Designing a nanobody against octanoyltransferase

The starting design is a 125-residue nanobody that sits against octanoyltransferase from Paramagnetospirillum magneticum through its CDR2 and CDR3 loops. Every structure and binding outcome here is computed, not measured.

Target sequence: MNYPVEWRISDSPVDYPQAIAAMEERVAAIRAGTAPELVWLLEHPPLYSAGTSADPRDLVDPGRFPVYETGRGGQYTYHGPGQRVAYVLLDLKRRGADVRVYVCNLEEWLIRTLARFVVKGERRTGRVGIWVDRGGGREDKIAAIGVRVRHWVTFHGIALNVDPDLSHFEGIVPCGIREHGVTSLWDLGLTPTMDDVDCALMATFPEVFGAD

Starting nanobody: DVQLVESGGGLVQPGGSLRLSCAASGFTFSTYIMGWFRQAPGKEREFIGAILGSRGFTYYAISERGRFTISRDNSKNTLYLQMNSLRPEDTAVYYCAALKIRERTYINFLDADYWGQGTLVTVSS

Predicted complex (target, then binder):
């Protein structure tokens, strides 16, 4: 079986409100059967976004970057140059209609993508996202996952740290627990370009989402 | 001028192997997805797999348990398809194709920008 998924790549940063509007338009078109499923690869200018579970105490530096409240699941996250965002708009009715399986598949997609760069990404019970063991008991988050579903069509998706300014994450704190840091492919000593990362994401996507 | 020229097809017995080549010119590999497709008589064109990017990441649409391997030689601008353990069902015209990844709103692996003329593979005793 073959799902005709459209891929879109934006080479210039996309304003967050513009991206949200574009996703909502595509979700409606997918529901109506007038547009294909979409994976949209982009970067944002620096911003913080608040998901439905966000605690205001976790916004440590509210004046640093624009802050957007969103309908996606999760808490605060950062987006900015050097972070590859993939917005994933799939019709789950055709794919088994199970949001938990979908989130697991997003995790698997990130794990396989990281493996193409010889990086072992791992899931952690109770902690959303993909983590890397730094040794000595330290674990750092390399990718974030946040999803929203409307009438079984997904949107939002993943954010993978390629070479962002990691100090920008200091303006937010997850759930009052500061035991874990963030990392990136470049922080791990690798130097893939954004194009290398896009190619890895495209190559691994069918391995996870293209099977019947 | 983009040109894609397949070669290496022919008659082979079941269980045999063939290596197909696709000589490419007129573009930079790193800006295109390079793919292999086949079309059996009376059937629609079927996607086999692709290789993309300067790092040569591969992926396969068919679940043939490693019978087919895609590779390339960048010094020769040549794409390869190694086919092992061939079966009569693999009889088809095999095409290479190129799809530009950049400057597109839509990327659809089945709607490639350039196609070769094809090379016939016949698997028969």
């Amino acid at each position: 079986m073959n799902y005709p998924v459209e891929w879109r790549i934006s080479d210039s940063p996309v304003d967050y409100p513009q991206a949200i509007a574009a996703m909502e338009e595509r979700v409606a078109a997918i529901r109506a059967g007038t547009a294909p499923e979409l994976v949209w690869l982009l970067e944002h200018p620096p911003l913080y976004s608040a998901g439905t579970s966000a605690d205001p105490r976790d916004l440590v530096d509210p004046g640093r970057f624009p802050v957007y409240e969103t309908g996606r699941g999760g808490q605060y996250t950062y987006h900015g140059p050097g972070q590859r965002v993939a917005y994933v708009l799939l019709d789950l009715k055709r794919r088994g209609a199970d949001v938990r399986v979908y989130v697991c598949n997003l995790e698997e997609w990130l794990i396989r993508t990281l493996a193409r760069f010889v990086v072992k990404g791992e899931r952690r019970t109770g902690r959303v996202g993909i983590w890397v063991d730094r040794g000595g008991g330290r674990e750092d988050k390399i990718a974030a996952i946040g999803v929203r579903v409307r009438h079984w069509v997904t949107f939002h998706g993943i954010a993978l740290n390629v070479d962002p300014d990691l100090s920008h994450f200091e303006g937010i704190v997850p759930c009052g627990i500061r035991e874990h840091g963030v990392t990136s492919l470049w922080d791990l000593g690798l130097t893939p370009t954004m194009d290398d990362v896009d190619c890895a994401l495209m190559a691994t996507f069918p391995e996870v989402f293209g099977a019947d | 001028d983009v040109q894609l020229v397949e070669s290496g097809g022919g008659l082979v017995q079941p269980g045999g192997s063939l290596r197909l080549s696709c000589a490419a010119s007129g573009f930079t590999f790193s800006t295109y997805i390079m793919g292999w497709f086949r079309q059996a008589p009376g059937k629609e064109r079927e996607f086999i797999g692709a290789i993309l990017g300067s790092r040569g990441f591969t992926y396969y649409a068919i679940s043939e348990r490693g019978r087919f391997t895609i590779s390339r030689d960048n010094s020769k601008n040549t794409l390869y398809l190694q086919m092992n353990s061939l079966r009569p069902e693999d009889t088809a015209v095999y095409y290479c194709a190129a799809l530009k990844i950049r400057e597109r709103t839509y990327i659809n692996f089945l709607d490639a920008d350039y196609w070769g003329q094809g090379t016939l593979v016949t698997v028969s005793s």

Numbering runs sequentially along each chain, not by an antibody scheme, and residues belong to the nanobody unless marked as the target's. CDR2 lies on target helices bearing R116, F117, D196 and C199. CDR3 pairs with a strand at target W7, covers target M202 and reaches an acidic patch. Each mutant is made from the template, the best design so far.

1. E103 has no steady contact, and Y106 rests on target E6. Do E103->N and Y106->F strengthen binding? Prediction: No, binding gets much weaker. The mutant cannot be placed reliably on the target, so there are no new contacts to explain the loss.

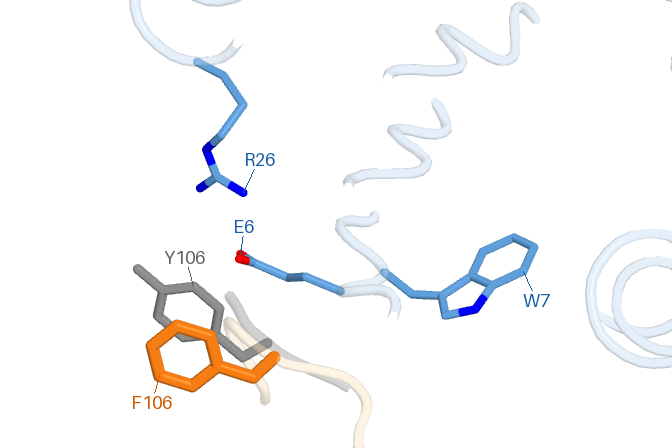
Y106->F overlaid on the template's pose near target E6, W7 and R26, with the old side chain gray, the new one orange and target residues blue. In every panel, a dashed line is a polar contact in that particular model; some don't hold up in repeat predictions, and the text doesn't count them.

2. T105 grazes target E6 and W7, while F109 lies against target M202. Is T105->A with F109->I a gain, a loss or neutral for binding? Prediction: A large loss. No dependable pose emerges. Isoleucine may be a poor substitute for the broad ring, though the threonine swap could also matter.

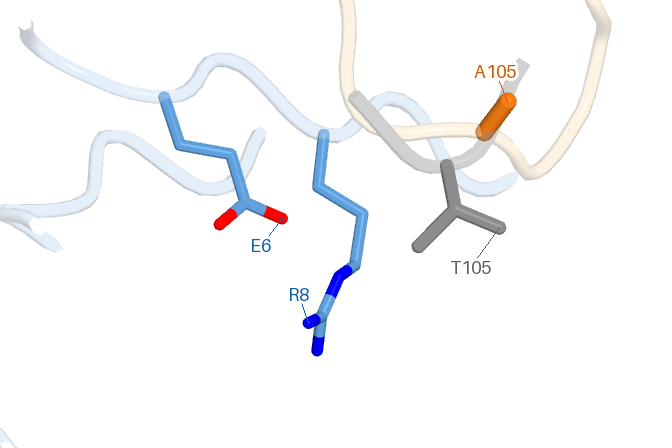
T105->A overlaid on the template's pose, beside target E6 and R8.

3. R55 touches target F117 and P192 and forms a salt bridge with target D196; T105 makes only glancing contact. Would R55->G with T105->S raise or lower binding? Prediction: Lower it sharply, most likely. The mutant's placement is uncertain. Glycine offers neither charge nor side-chain packing, and it may also loosen CDR2.

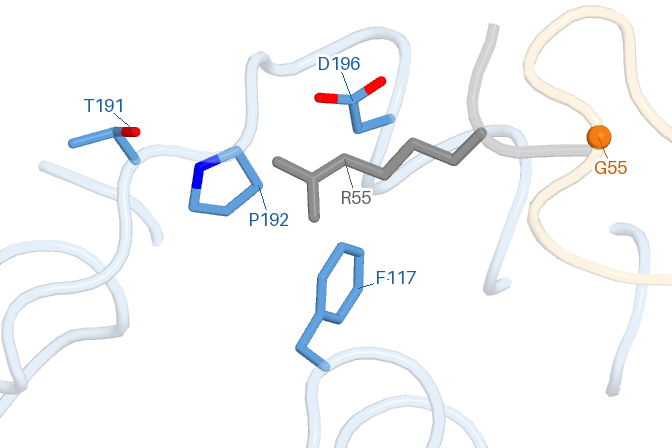
R55->G overlaid on the template's pose, near target F117, P192 and D196.

4. F57 nestles among target R116, F117, C199 and A200. I107 shares a backbone hydrogen bond with target W7 and also touches target I9 and M202. Do F57->M and I107->W cost any binding? Prediction: Yes, a great deal. No clear pose results. Methionine may fill the ring's space poorly, or tryptophan may crowd the strand.

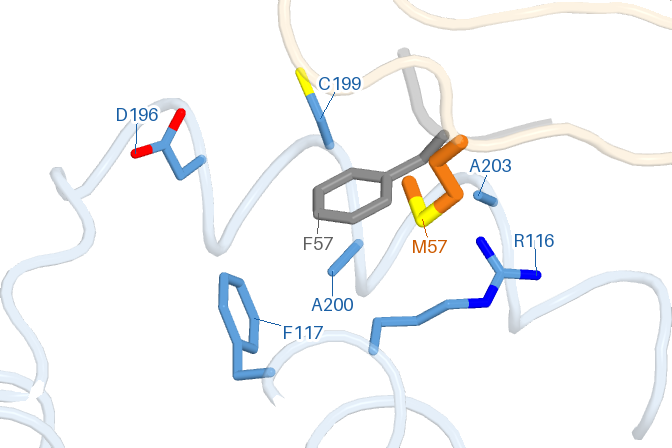
F57->M overlaid on the template's pose, among target R116, F117, C199 and A200.

5. Neither E103 nor N108 holds a steady contact. Do E103->N and N108->W strengthen binding? Prediction: Yes, greatly, and this mutant becomes the template. W108 settles on target M202, and N103 brushes target D11. L52 also reaches target M202, T105 rests on target E6, and Y106 now pairs with the backbone of target W7. Burying methionine under a large ring plausibly helps, as may removing a negative charge near an aspartate.

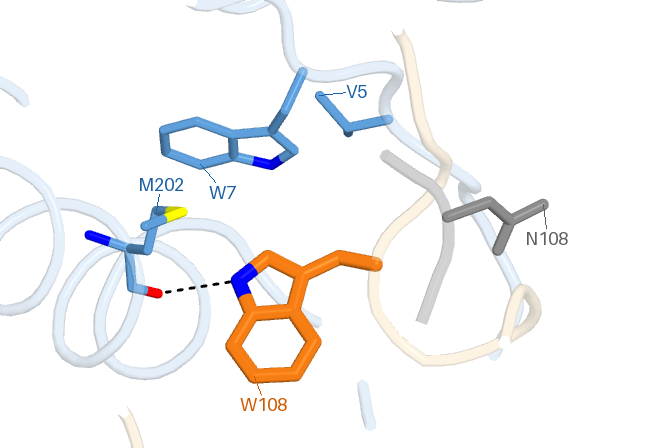
N108->W with target V5, W7 and M202.

6. Y59 lies against target P206 and E207, and W108 covers target M202. Is Y59->M with W108->G a gain, a loss or neutral? Prediction: A large loss. M59 touches target A203 and P206, while G108 makes a backbone hydrogen bond with target V5. That bond apparently cannot make up for losing two aromatic side chains.

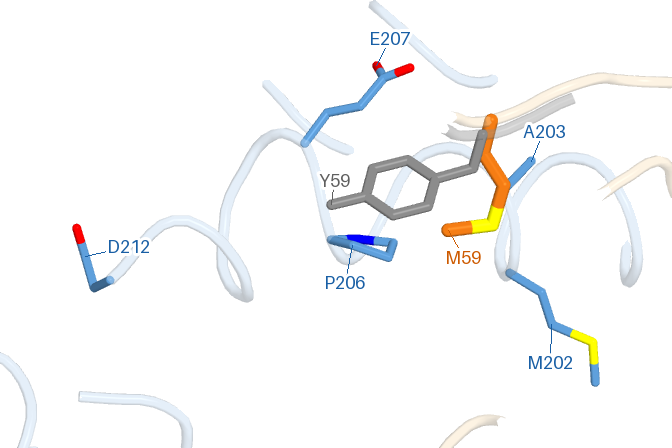
Y59->M with target A203, P206 and E207.

7. L52 contacts target C199 and M202, and F109 now contacts target M1 and P206. Would L52->T with F109->T raise or lower binding? Prediction: Most likely lower it, by a wide margin. The mutant finds no reliable placement. Small, polar threonines probably suit these largely nonpolar surfaces poorly.

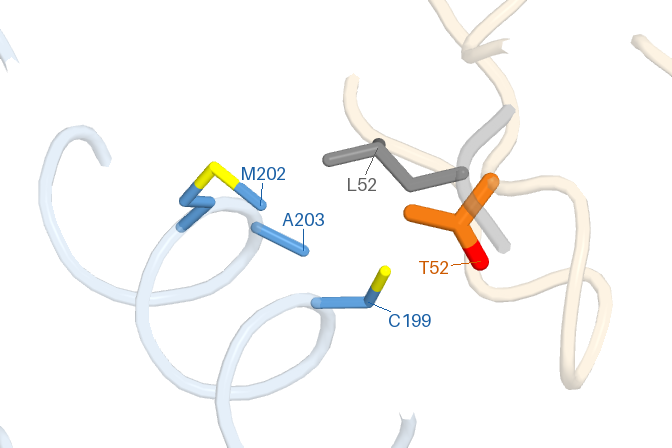
L52->T overlaid on the template's pose, near target C199, M202 and A203.

8. R102 forms salt bridges with target D11 and D195, and T105 rests on target E6. Do R102->E and T105->Y cost any binding? Prediction: Yes, much is lost. The pose is uncertain, but glutamate facing two aspartates would likely turn attraction into repulsion. The bulk of tyrosine may add to the problem.

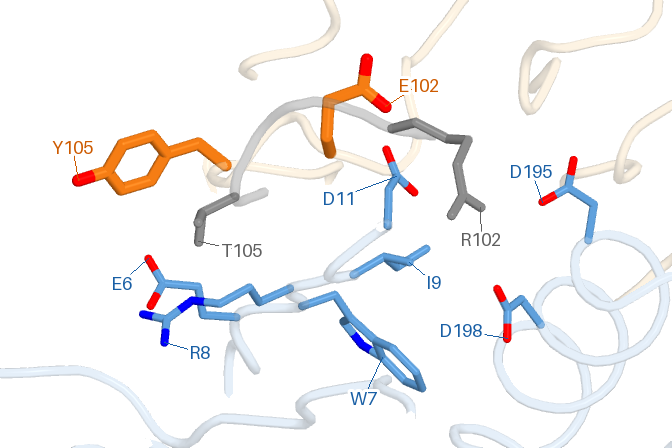
R102->E and T105->Y overlaid on the template's pose, near target E6, D11, D195 and D198.

9. Y59 touches target P206 and E207, while I101 skims target I9, C199 and M202. Do Y59->V and I101->L strengthen binding? Prediction: No, binding gets weaker. V59 keeps only target P206. L101 meets target M202, and R102 and N103 add packing against target D195 and D11, respectively. These additions seem insufficient to offset valine's shorter reach along the helix.

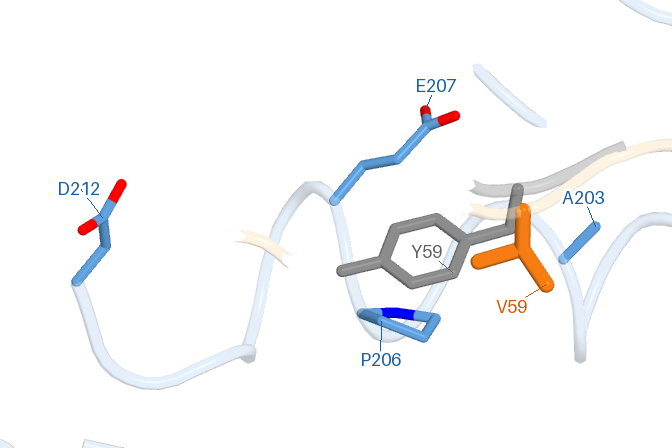
Y59->V with target A203, P206 and E207.

10. R55 bridges to target D196 and touches target F117 and P192; R102 bridges to target D11 and D195. Is R55->Q with R102->K a gain, a loss or neutral? Prediction: A large loss. Q55 merely rests on target D196, and K102 hardly reaches target D11, although N103 gains contact there. Losing the salt bridges at both sites is the likely cause, even with lysine's positive charge present.

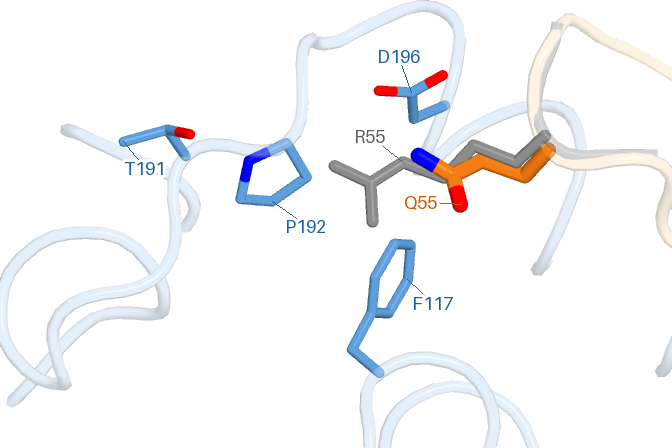
R55->Q with target F117, P192 and D196.

11. T105 rests on target E6. Y106 pairs with the backbone of target W7 and lies against target W7 and M202. Would T105->L with Y106->M raise or lower binding? Prediction: Lower it substantially, most likely. No trustworthy pose is found. The strand pairing may depend on a ring at 106, on threonine's preference for extended backbones, or on both.

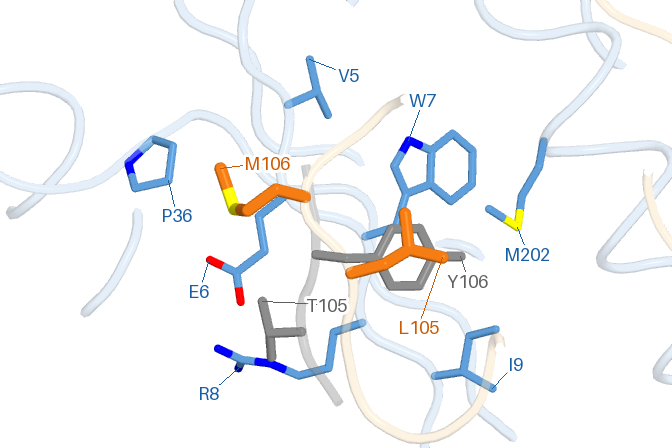
T105->L and Y106->M with target E6, W7, I9 and M202.

12. R55 touches target F117 and P192 and bridges to target D196, while Y106 sits against target W7 and M202. Do R55->K and Y106->F cost any binding? Prediction: No, the mutant gains binding and becomes the template. K55 only touches target D196, but F106 keeps the backbone bond and packing and adds target I9. I101 also meets target I9, and N103 hydrogen bonds to the backbone of target I9 and D11. Dropping the hydroxyl may let CDR3 fit this nonpolar patch more closely, outweighing the lost salt bridge.

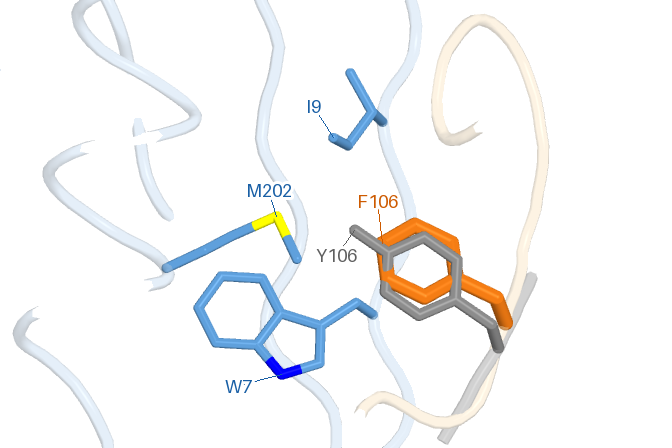
Y106->F with target W7, I9 and M202.

13. L52 contacts target C199 and M202, and G53 grazes target D195 and C199. Do L52->V and G53->A strengthen binding? Prediction: No, it gets far weaker. V52 retains only target C199, and A53 has no steady contact. T58 loses its backbone hydrogen bond to target R116, and Y59 loses target E207, suggesting that these small swaps shift how CDR2 sits.

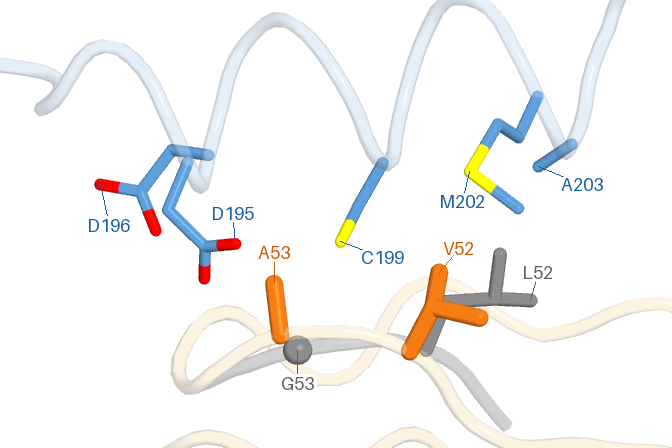
L52->V and G53->A with target D195, C199 and M202.

14. F106 and W108 both lie against target W7 and M202, with F106 also touching target I9 and pairing with the strand. Is F106->E with W108->N a gain, a loss or neutral? Prediction: A large loss. The mutant has no convincing pose. Charged and polar groups are costly to bury, so they probably cannot replace rings on this hydrophobic patch.

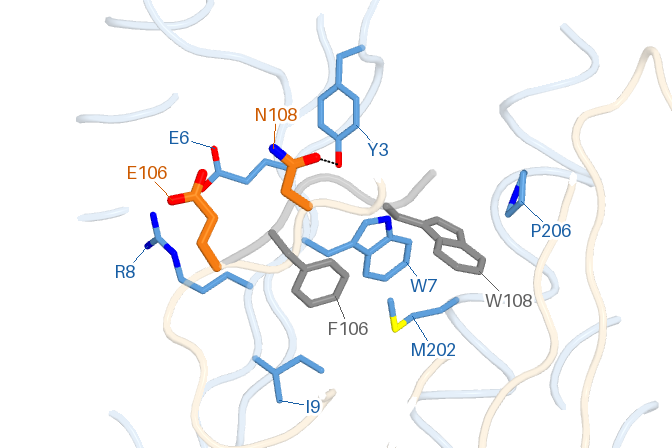
F106->E and W108->N with target W7, I9 and M202.

15. K55 touches target D196, and F57 sits among target R116, F117, C199 and A200. Would K55->N with F57->R raise or lower binding? Prediction: Most likely lower it steeply. Placement is unreliable. The swaps remove a positive charge beside target D196 and add one near target R116, and either could be unfavorable, as could losing the ring.

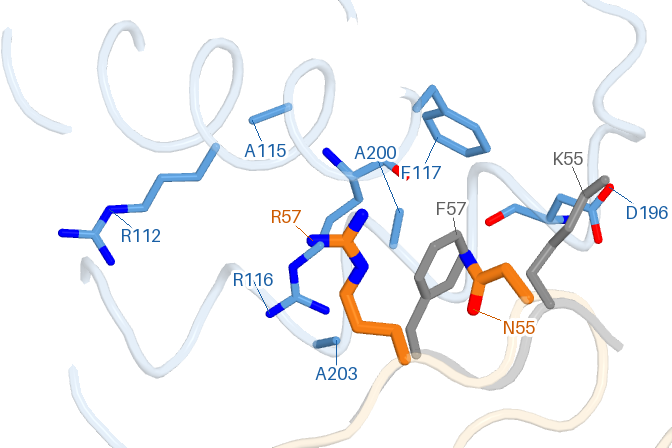
K55->N and F57->R overlaid on the template's pose, near target R116, F117 and D196.

16. K55 touches target D196, while K100 has no steady contact. Do K55->R and K100->H cost any binding? Prediction: No, binding improves, and both swaps enter the template. R55 recovers target F117 and P192 and the salt bridge to target D196. N103 trades a side-chain hydrogen bond to target D11 for one from its backbone. Arginine's broad charged tip is the likelier explanation, since H100 makes no steady contact, but an indirect effect of histidine remains possible.

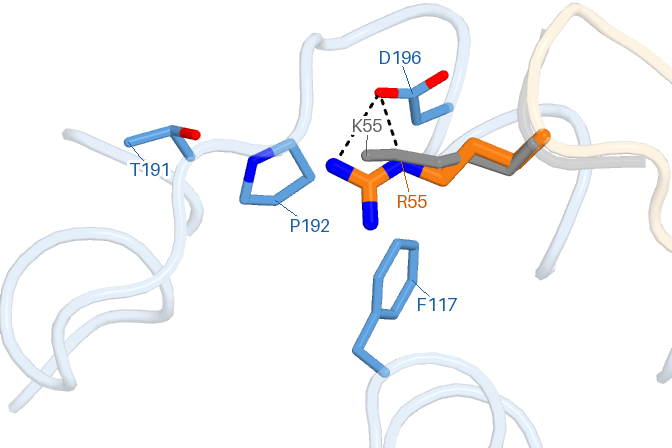
K55->R with target F117, P192 and D196.

17. I101 and F106 both contact target I9 and M202, and F106 also lies on target W7 and bonds to its backbone. Do I101->A and F106->M strengthen binding? Prediction: No, it weakens greatly. No reliable pose remains. Shortening one side chain and removing a neighboring ring probably leaves the hydrophobic patch poorly covered.

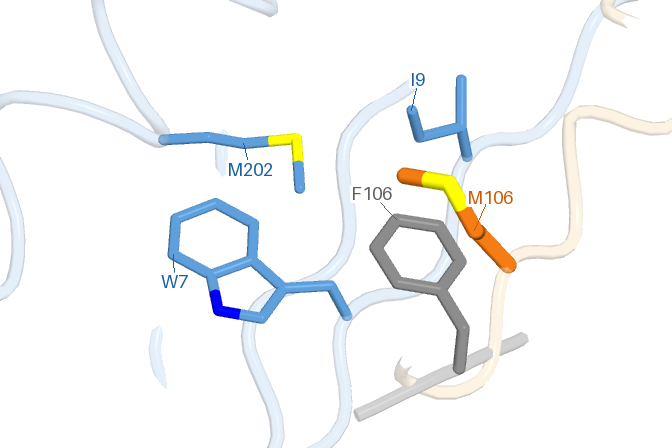
F106->M with target W7, I9 and M202.

18. N103 hydrogen bonds with target I9 and D11, and F109 rests on target P206. Is N103->Y with F109->Y a gain, a loss or neutral? Prediction: A large loss. The mutant cannot be positioned with confidence. A bulky ring at 103 may disrupt the hydrogen bonds, or the added hydroxyl at 109 may fit poorly.

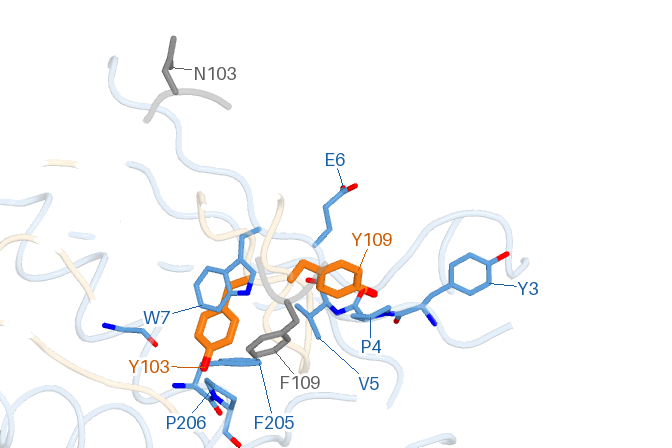
N103->Y and F109->Y overlaid on the template's pose, with target residues including V5, W7 and P206.

The best design overall is mutant 16, predicted to bind far better than the start. It carries K100->H, E103->N, Y106->F and N108->W, with position 55 back at its original arginine.

Final nanobody: DVQLVESGGGLVQPGGSLRLSCAASGFTFSTYIMGWFRQAPGKEREFIGAILGSRGFTYYAISERGRFTISRDNSKNTLYLQMNSLRPEDTAVYYCAALHIRNRTFIWFLDADYWGQGTLVTVSS

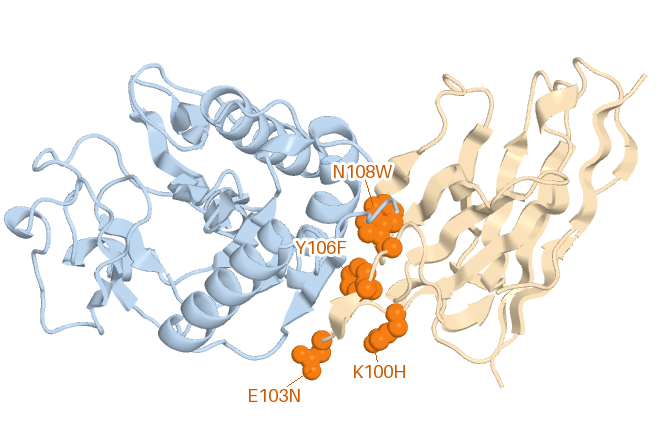
The final complex, with the target pale blue, the nanobody pale orange and side chains that differ from the start as orange spheres.

Because every mutant carries two swaps, preferences at single positions are inferences. In CDR3, the predictions favor hydrophobic cover for target W7, I9 and M202, supplied by aromatic F106 and W108 and aliphatic I101. Backbone hydrogen bonds from N103, R104 and F106 tie the loop to the target strand, with compact, neutral asparagine beside target D11. Arginine is favored at 102, facing target D11, D195 and D198, and at 55, facing target D196. Along the helices, the favored side chains are leucine at 52 beside glycine at 53, phenylalanine at 57 against target F117, and the rings of Y59 and F109 on target P206.

The predictions disfavor shrinking these hydrophobic side chains, replacing their rings with flexible or charged groups, and removing positive charge opposite the aspartates. They also favor judging a swap in context: E103->N and Y106->F fare badly together on the starting design, yet both belong to the best one, where W108 is present and CDR3 sits differently along the strand.